The target is a serine recombinase from Rhodococcus, a member of a family of enzymes that cut and rejoin DNA. The site is made mostly of loops, with a few helical residues, and mixes charged and nonpolar side chains.

Target sequence: MNAATDRQWAVRDAVLRWLLANATEGYRSPILDADSIGETVGWAPSPLTRDEVADGSNHLYKGGYLTGVPIMGMGIPRPMLTVAGRRVARTGKSLRPESESATQNRLLKQLAEQ

The starting design is a 72-residue minibinder that meets the site with its first and third helices: DREEAERIAEKFEKHLAKLQEATDRKDRKREAKKALKFAKKALREARKLRDKPGIRYYAYIIEFLERYLRRQ

Here is the predicted structure of the unmutated complex.
Amino acid sequence: MNAATDRQWAVRDAVLRWLLANATEGYRSPILDADSIGETVGWAPSPLTRDEVADGSNHLYKGGYLTGVPIMGMGIPRPMLTVAGRRVARTGKSLRPESESATQNRLLKQLAEQ
Amino acid sequence: DREEAERIAEKFEKHLAKLQEATDRKDRKREAKKALKFAKKALREARKLRDKPGIRYYAYIIEFLERYLRRQ
Repeated sequence: MNAATDRQWAVRDAVLRWLLANATEGYRSPILDADSIGETVGWAPSPLTRDEVADGSNHLYKGGYLTGVPIMGMGIPRPMLTVAGRRVARTGKSLRPESESATQNRLLKQLAEQ
Repeated sequence: DREEAERIAEKFEKHLAKLQEATDRKDRKREAKKALKFAKKALREARKLRDKPGIRYYAYIIEFLERYLRRQ
């Protein structure tokens, strides 16, 4: 399991969740602020950074979960959730697909039972 | 009010985008000065609204643009 990849998905989930809680419908969100977003999840080995939030916002933007004005090097600082983004955020579930480890372990178990 | 803050933020974003696209020093300096002007206005609006994320963001941007302009 890759800790950097785990953290990237945690950032994406945290940004989405924060937007659901803090954005007012009809307006772009408050600034995606790493300090504010970082208060919602324990971050190890280091605090959530501005660059990580920017990368997470770019990922959500490309995935169709938010809109806004991209600013090179800063992601989308004041996004709006799309309909899809609000729907997914309301589920409370992680955006991360089933882990490759879990899939691989399931397949190995199935093969062992043959 | 939120509408005024939104209008100012849009002007800031416009001039920051123009700064990123500029190809010569004179245009970069002009757009950086304009982006700085609107960043200062945006910080004032963020303070009125008690928008802590906005305060931190625009304070950071102001420091960056002031440093950038001193080097030009």

All structures and binding effects here are inferred by computation, and none has been measured. Each mutant of the binder is made from, and compared with, the working design, meaning the best one so far.

Q: What happens with E to N at position 6 and E to D at position 13? Both glutamates sit on the first helix and form salt bridges with target R28 and R78.

A: The pair is expected to reduce affinity, and the mutant cannot be placed reliably on the target. Removing one charge and shortening another probably weakens the hold on the arginines.

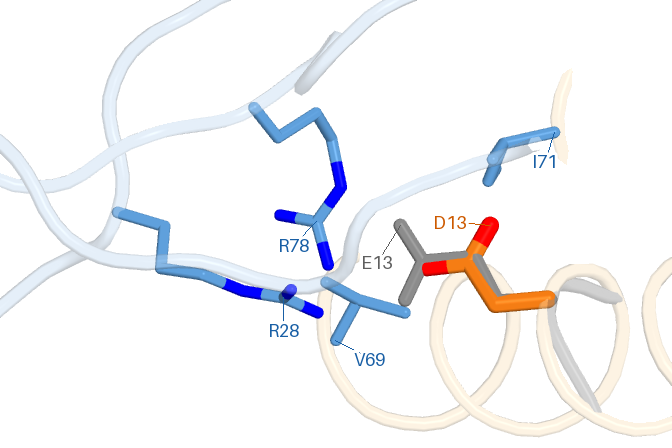
E to D at position 13 is overlaid on the earlier pose near target R28 and R78, with the old side chain gray, the new one orange and target residues blue. Here and below, any dashes link polar atoms that lie close in one sampled model; the description keeps to bonds found in a majority of the models.

Q: What if E to D at position 13 comes with R to Y at position 56? Binder E13 pairs with the two arginines, while R56, on the third helix, bridges to target D33 and D35 and hydrogen bonds to S36.

A: Affinity is expected to fall, and the binding geometry is uncertain. Tyrosine cannot replace arginine's charge, though either mutation could be responsible.

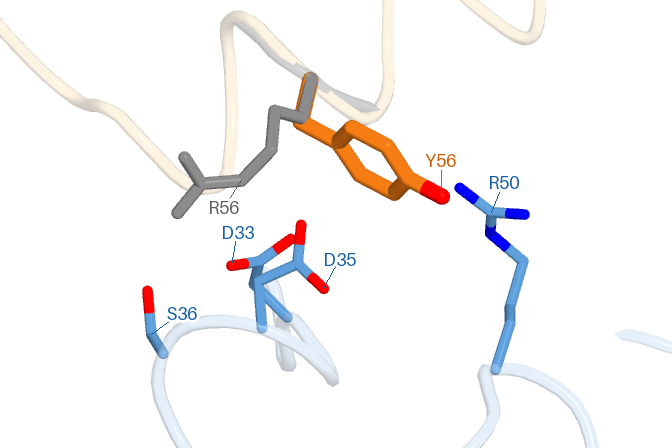
R to Y at position 56 is overlaid on the earlier pose beside target D33, D35 and S36.

Q: How about E to S at position 6 with Y to N at position 60? Binder E6 pairs with target R28 and R78, and Y60, on the third helix, rests against target R50.

A: Reduced affinity is expected, with no dependable model of the complex. The smaller side chains give up a charge and a broad ring, and either loss might matter.

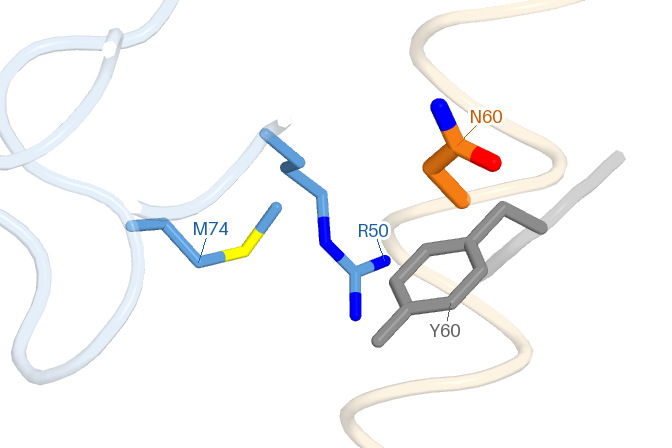
Y to N at position 60 appears with target R50 and M74.

Q: What does R to F at position 56 do alone? The arginine contacts target D33, D35 and S36.

A: It is expected to reduce affinity. The new contacts are unresolved, but a nonpolar ring seems a poor partner for two aspartates, which also fits the earlier tyrosine mutant.

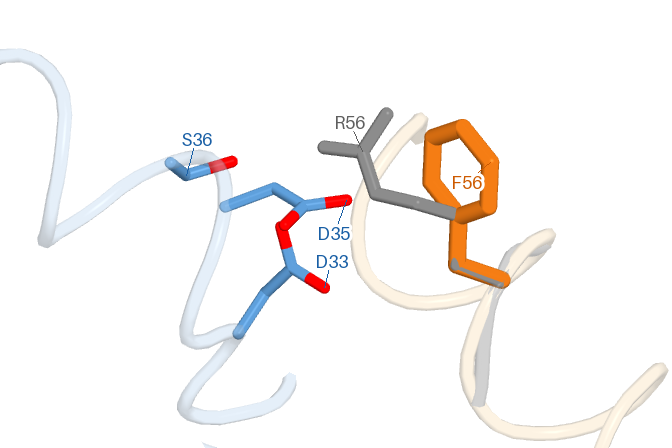
R to F at position 56 is overlaid on the earlier pose near target D33, D35 and S36.

Q: What follows from Y to H at position 57 and Y to T at position 60? Binder Y57 lies against target I31 and P77, and Y60 against target R50.

A: Together they are expected to reduce affinity, leaving the binder's placement unclear. Shrinking both third-helix residues may remove useful packing surface.

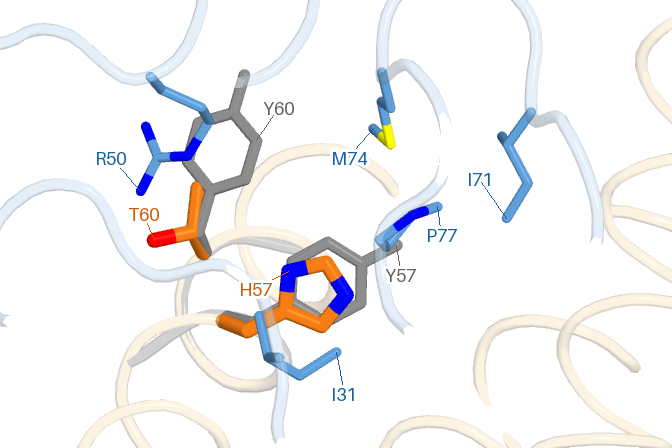
Y to H at position 57 and Y to T at position 60 are overlaid on the earlier pose near target I31, R50 and P77.

Q: And E to Y at position 6 with Y to F at position 57? The glutamate bridges to target R28 and R78, and the original tyrosine touches target I31 and P77.

A: Affinity is expected to stay about level, so the starting design remains the working design. Binder Y6 leans on target R78 without the salt bridges, and F57 keeps the old ring's partners. The mutations could each be neutral, or they could cancel.

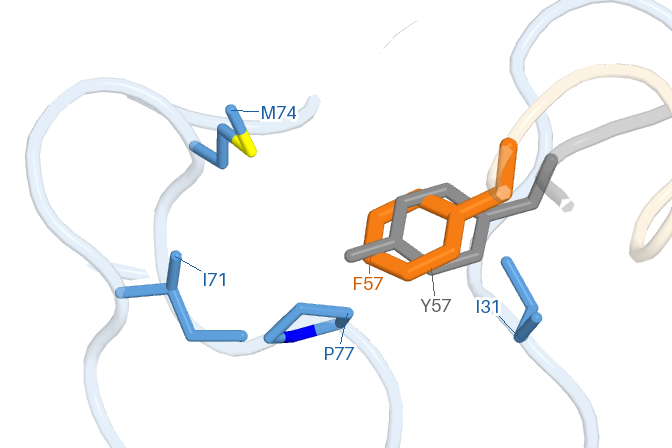
Y to F at position 57 is drawn among target I31, I71, M74 and P77.

Q: What comes of R to K at position 2 and E to V at position 13? Binder R2 only grazes target Y27, while E13 pairs with target R28 and R78.

A: The expectation is reduced affinity, and no trustworthy arrangement emerges. Losing the glutamate is the likelier cause, since the other mutation is conservative and peripheral.

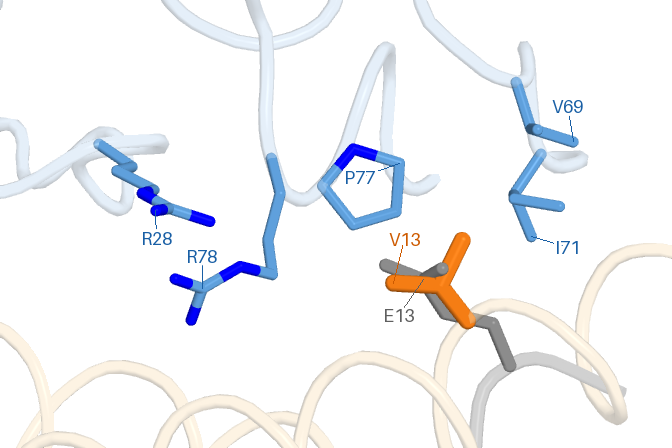
E to V at position 13 is shown with target R28, V69 and R78.

Q: How does Y to L at position 57 fare? The tyrosine sits against target I31 and P77.

A: Leucine is expected to reduce affinity. Its contacts cannot be assigned with confidence, but a branched side chain may cover this surface less well than a flat ring.

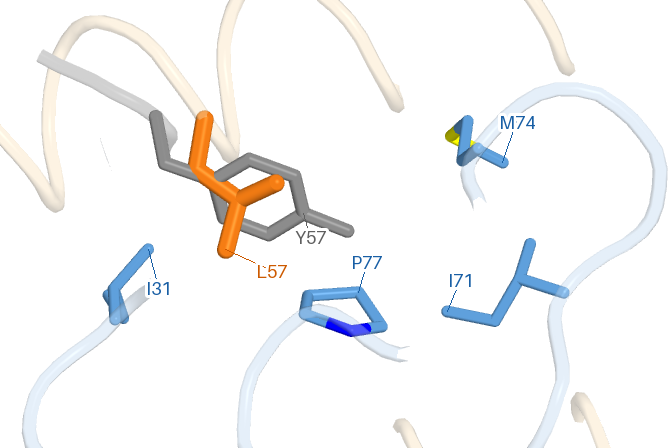
Y to L at position 57 appears beside target I31, M74 and P77.

Q: What about Y to F at position 57 by itself, removing the hydroxyl from the ring that meets target I31 and P77?

A: This is expected to enhance affinity, and the mutant becomes the working design. Binder F57 keeps both contacts and adds target M74, suggesting that this nonpolar patch prefers a ring without a polar tip. It also implies that tyrosine at position 6 offset the benefit earlier.

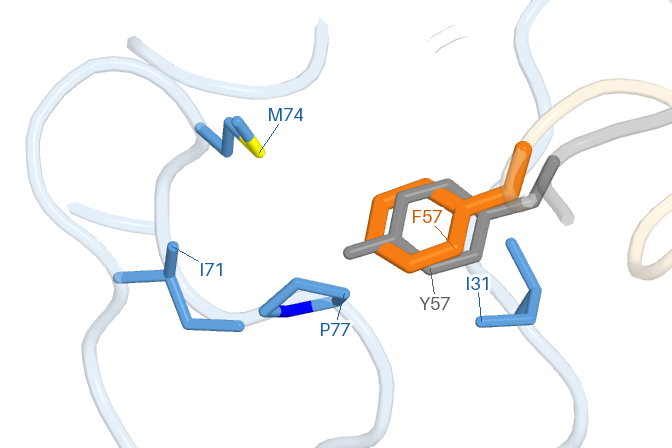
Y to F at position 57 is shown against target I31, M74 and P77.

Q: What if E to Y at position 6 accompanies F to Y at position 57? Binder E6 now bridges only to target R78, and F57 touches target I31, M74 and P77.

A: A large reduction in affinity is expected, with no well-defined complex. The mutant undoes the phenylalanine gain and removes an acid, and both probably contribute.

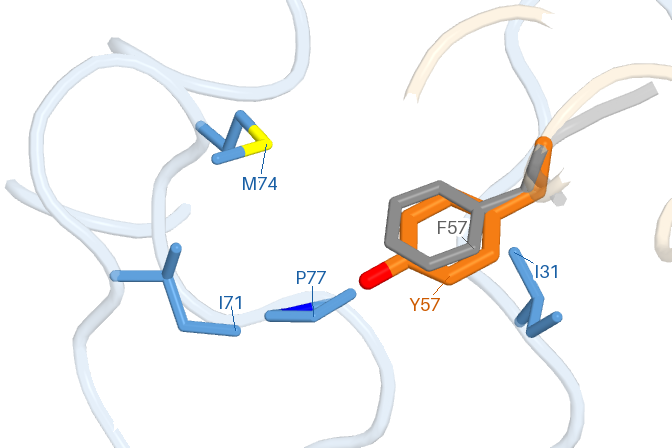
F to Y at position 57 is drawn with target I31, M74 and P77.

Q: What is the effect of E to Q at position 13 and P to F at position 53? Binder E13 pairs with both target arginines and touches target V69. P53, on the third helix, meets target I31 and D33.

A: They are expected to reduce affinity sharply, and the binding mode is unresolved. A missing charge, crowding by the new ring, or both could explain it.

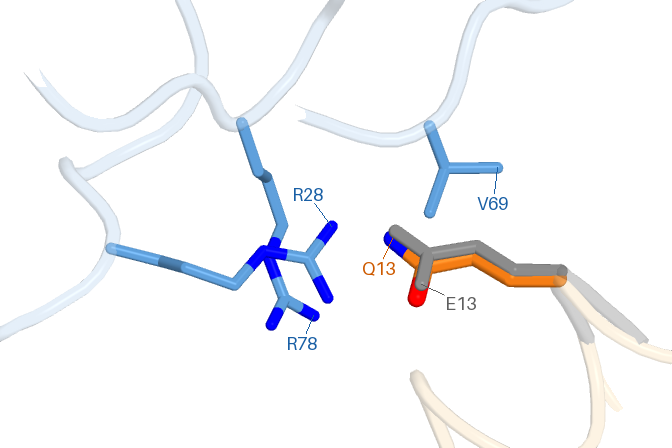
E to Q at position 13 is overlaid on the earlier pose near target R28, V69 and R78.

Q: How do Q to F at position 20 and P to N at position 53 play out? Binder Q20, on the first helix, rests on target M72, and P53 on target I31 and D33.

A: Affinity is expected to drop steeply. Without a reliable placement the cause is open, though polar asparagine may suit target I31 poorly.

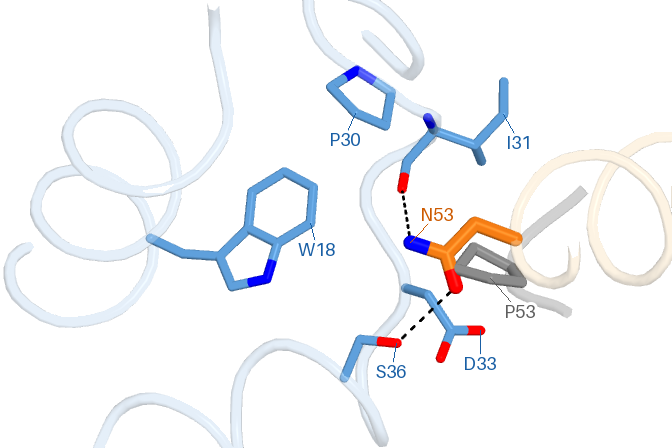
P to N at position 53 appears near target P30, I31 and D33.

Q: What does Q to A at position 20 do, trimming the side chain that touches target M72?

A: The mutation is expected to reduce affinity. Alanine makes no consistent contact with the target, probably because it is too short to reach the loop.

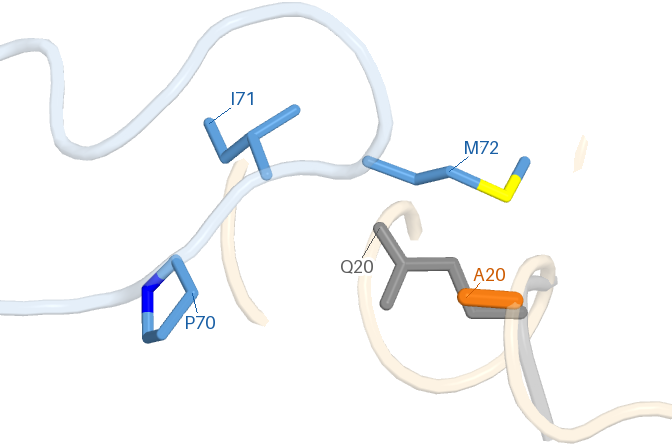
Q to A at position 20 is shown with target P70, I71 and M72.

Q: What happens with E to D at position 10 and L to V at position 16? On the first helix, E10 just brushes target R78, and L16 lies against target I71.

A: The pair is expected to enhance affinity greatly, and both mutations join the working design. Binder D10 forms salt bridges with target R28 and R78, while V16 stays on I71. Binder F12 also reaches target I71, Q20 gains a hydrogen bond to the backbone of target P70, and E6 loses its bridge to R78. Shorter side chains may let the helix settle more snugly, though neither mutation can be credited alone.

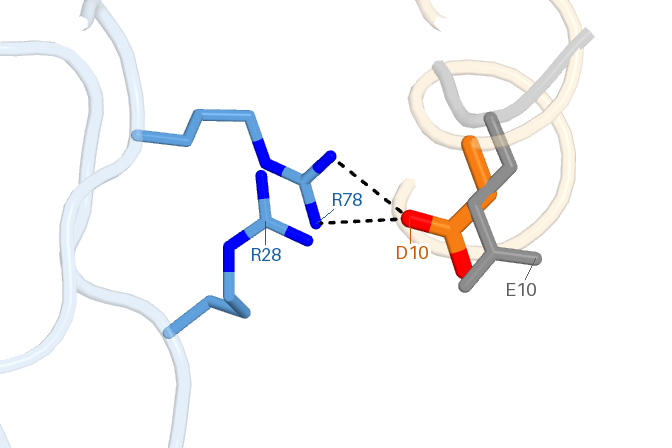
E to D at position 10 is drawn with target R28 and R78.

Q: What about Q to N at position 20 with P to D at position 53? The glutamine hydrogen bonds to the backbone of target P70 and M72, and the proline touches target I31 and D33.

A: Strongly reduced affinity is expected, and the binder shifts. Its N20 keeps only the P70 bond, and D53 meets target P30 and I31. Binder A9, D10 and E13 lose contacts with target R78, while E6 picks up target Y27 and R28. Shorter reach at position 20, or an acid introduced near target D33, may drive the movement.

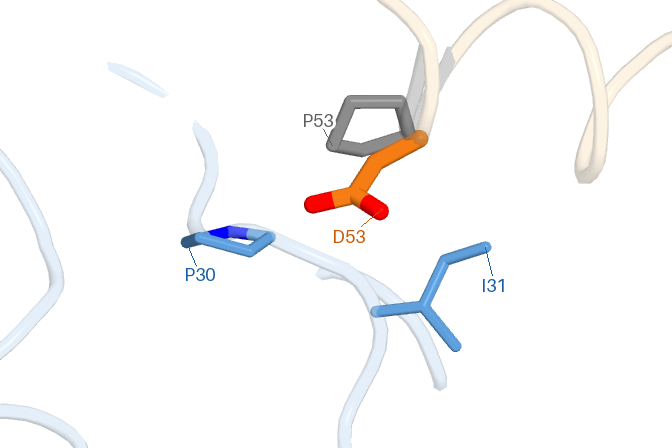
P to D at position 53 is shown near target P30 and I31, with the old binder overlaid on the new pose.

Q: What results from P to V at position 53 and Y to R at position 60? The proline contacts target I31 and D33, and the tyrosine now contacts target R50 and M74.

A: These mutations are expected to enhance affinity, and both are carried forward. Binder V53 keeps the proline's partners and Y58 gains target I31, although R56 loses target D35. Binder R60 lies against target R50, bringing like charges together, so the contacts do not fully explain the gain. Valine may seat the helix better, but its effect is not isolated.

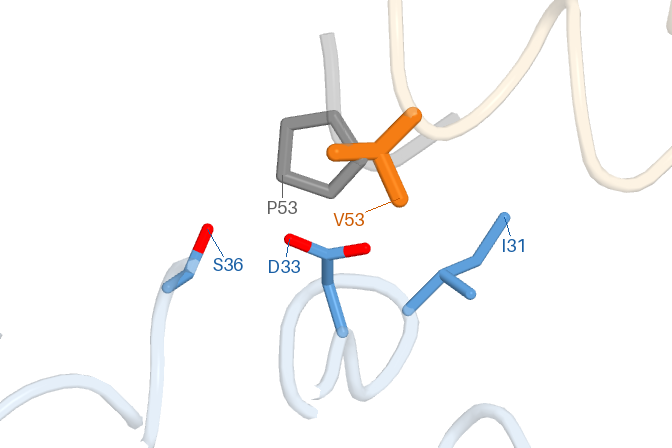
P to V at position 53 appears beside target I31, D33 and S36.

Q: What does E to Q at position 13 do on its own? The glutamate bridges to target R28 and R78 and touches V69.

A: It is expected to reduce affinity substantially. Glutamine touches target V69 and R78 and hydrogen bonds to the latter, but the salt bridges vanish, and binder F57 loses target M74. Because the two side chains are similar in size, charge is the likely difference.

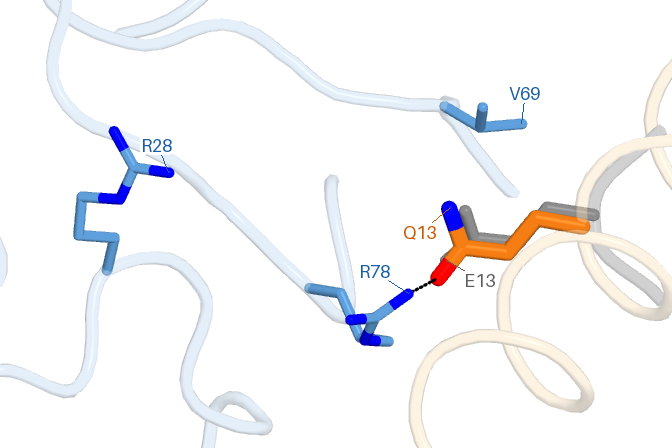
E to Q at position 13 is drawn with target R28, V69 and R78.

The best design overall carries E to D at position 10, L to V at position 16, P to V at position 53, Y to F at position 57 and Y to R at position 60. Its interface is modelled with confidence, and its expected affinity is far above that of the starting design.

Final sequence: DREEAERIADKFEKHVAKLQEATDRKDRKREAKKALKFAKKALREARKLRDKVGIRFYARIIEFLERYLRRQ

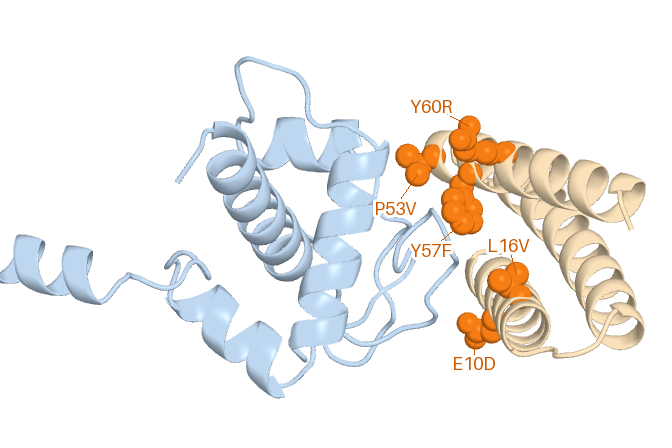
The final complex shows the target in pale blue and the binder in pale orange, with side chains that differ from the start as orange spheres.

On the binder's first helix, the predictions favor acids facing target R28 and R78: glutamate at position 13 and, on evidence from a double mutant, aspartate at position 10. Binder A9 also rests against R78, while nonpolar F12 and V16 cover target I71. Glutamine at position 20 has the length and polar tip to bond with the backbone of target P70 and M72.

On the third helix, they favor phenylalanine at position 57 against target I31, M74 and P77, supported by binder Y58 and I61. Position 56 suits an arginine that pairs with target D33, and position 53 appears to suit a compact nonpolar residue. Arginine at position 60 is accommodated alongside V53, but its own value is unknown.

The clearest things to avoid are neutralizing position 13, cutting position 20 back to alanine, putting an aromatic ring at position 56, and replacing F57 with leucine or tyrosine. Bulky or polar residues at position 53 also look unfavorable, although they appear only in double mutants.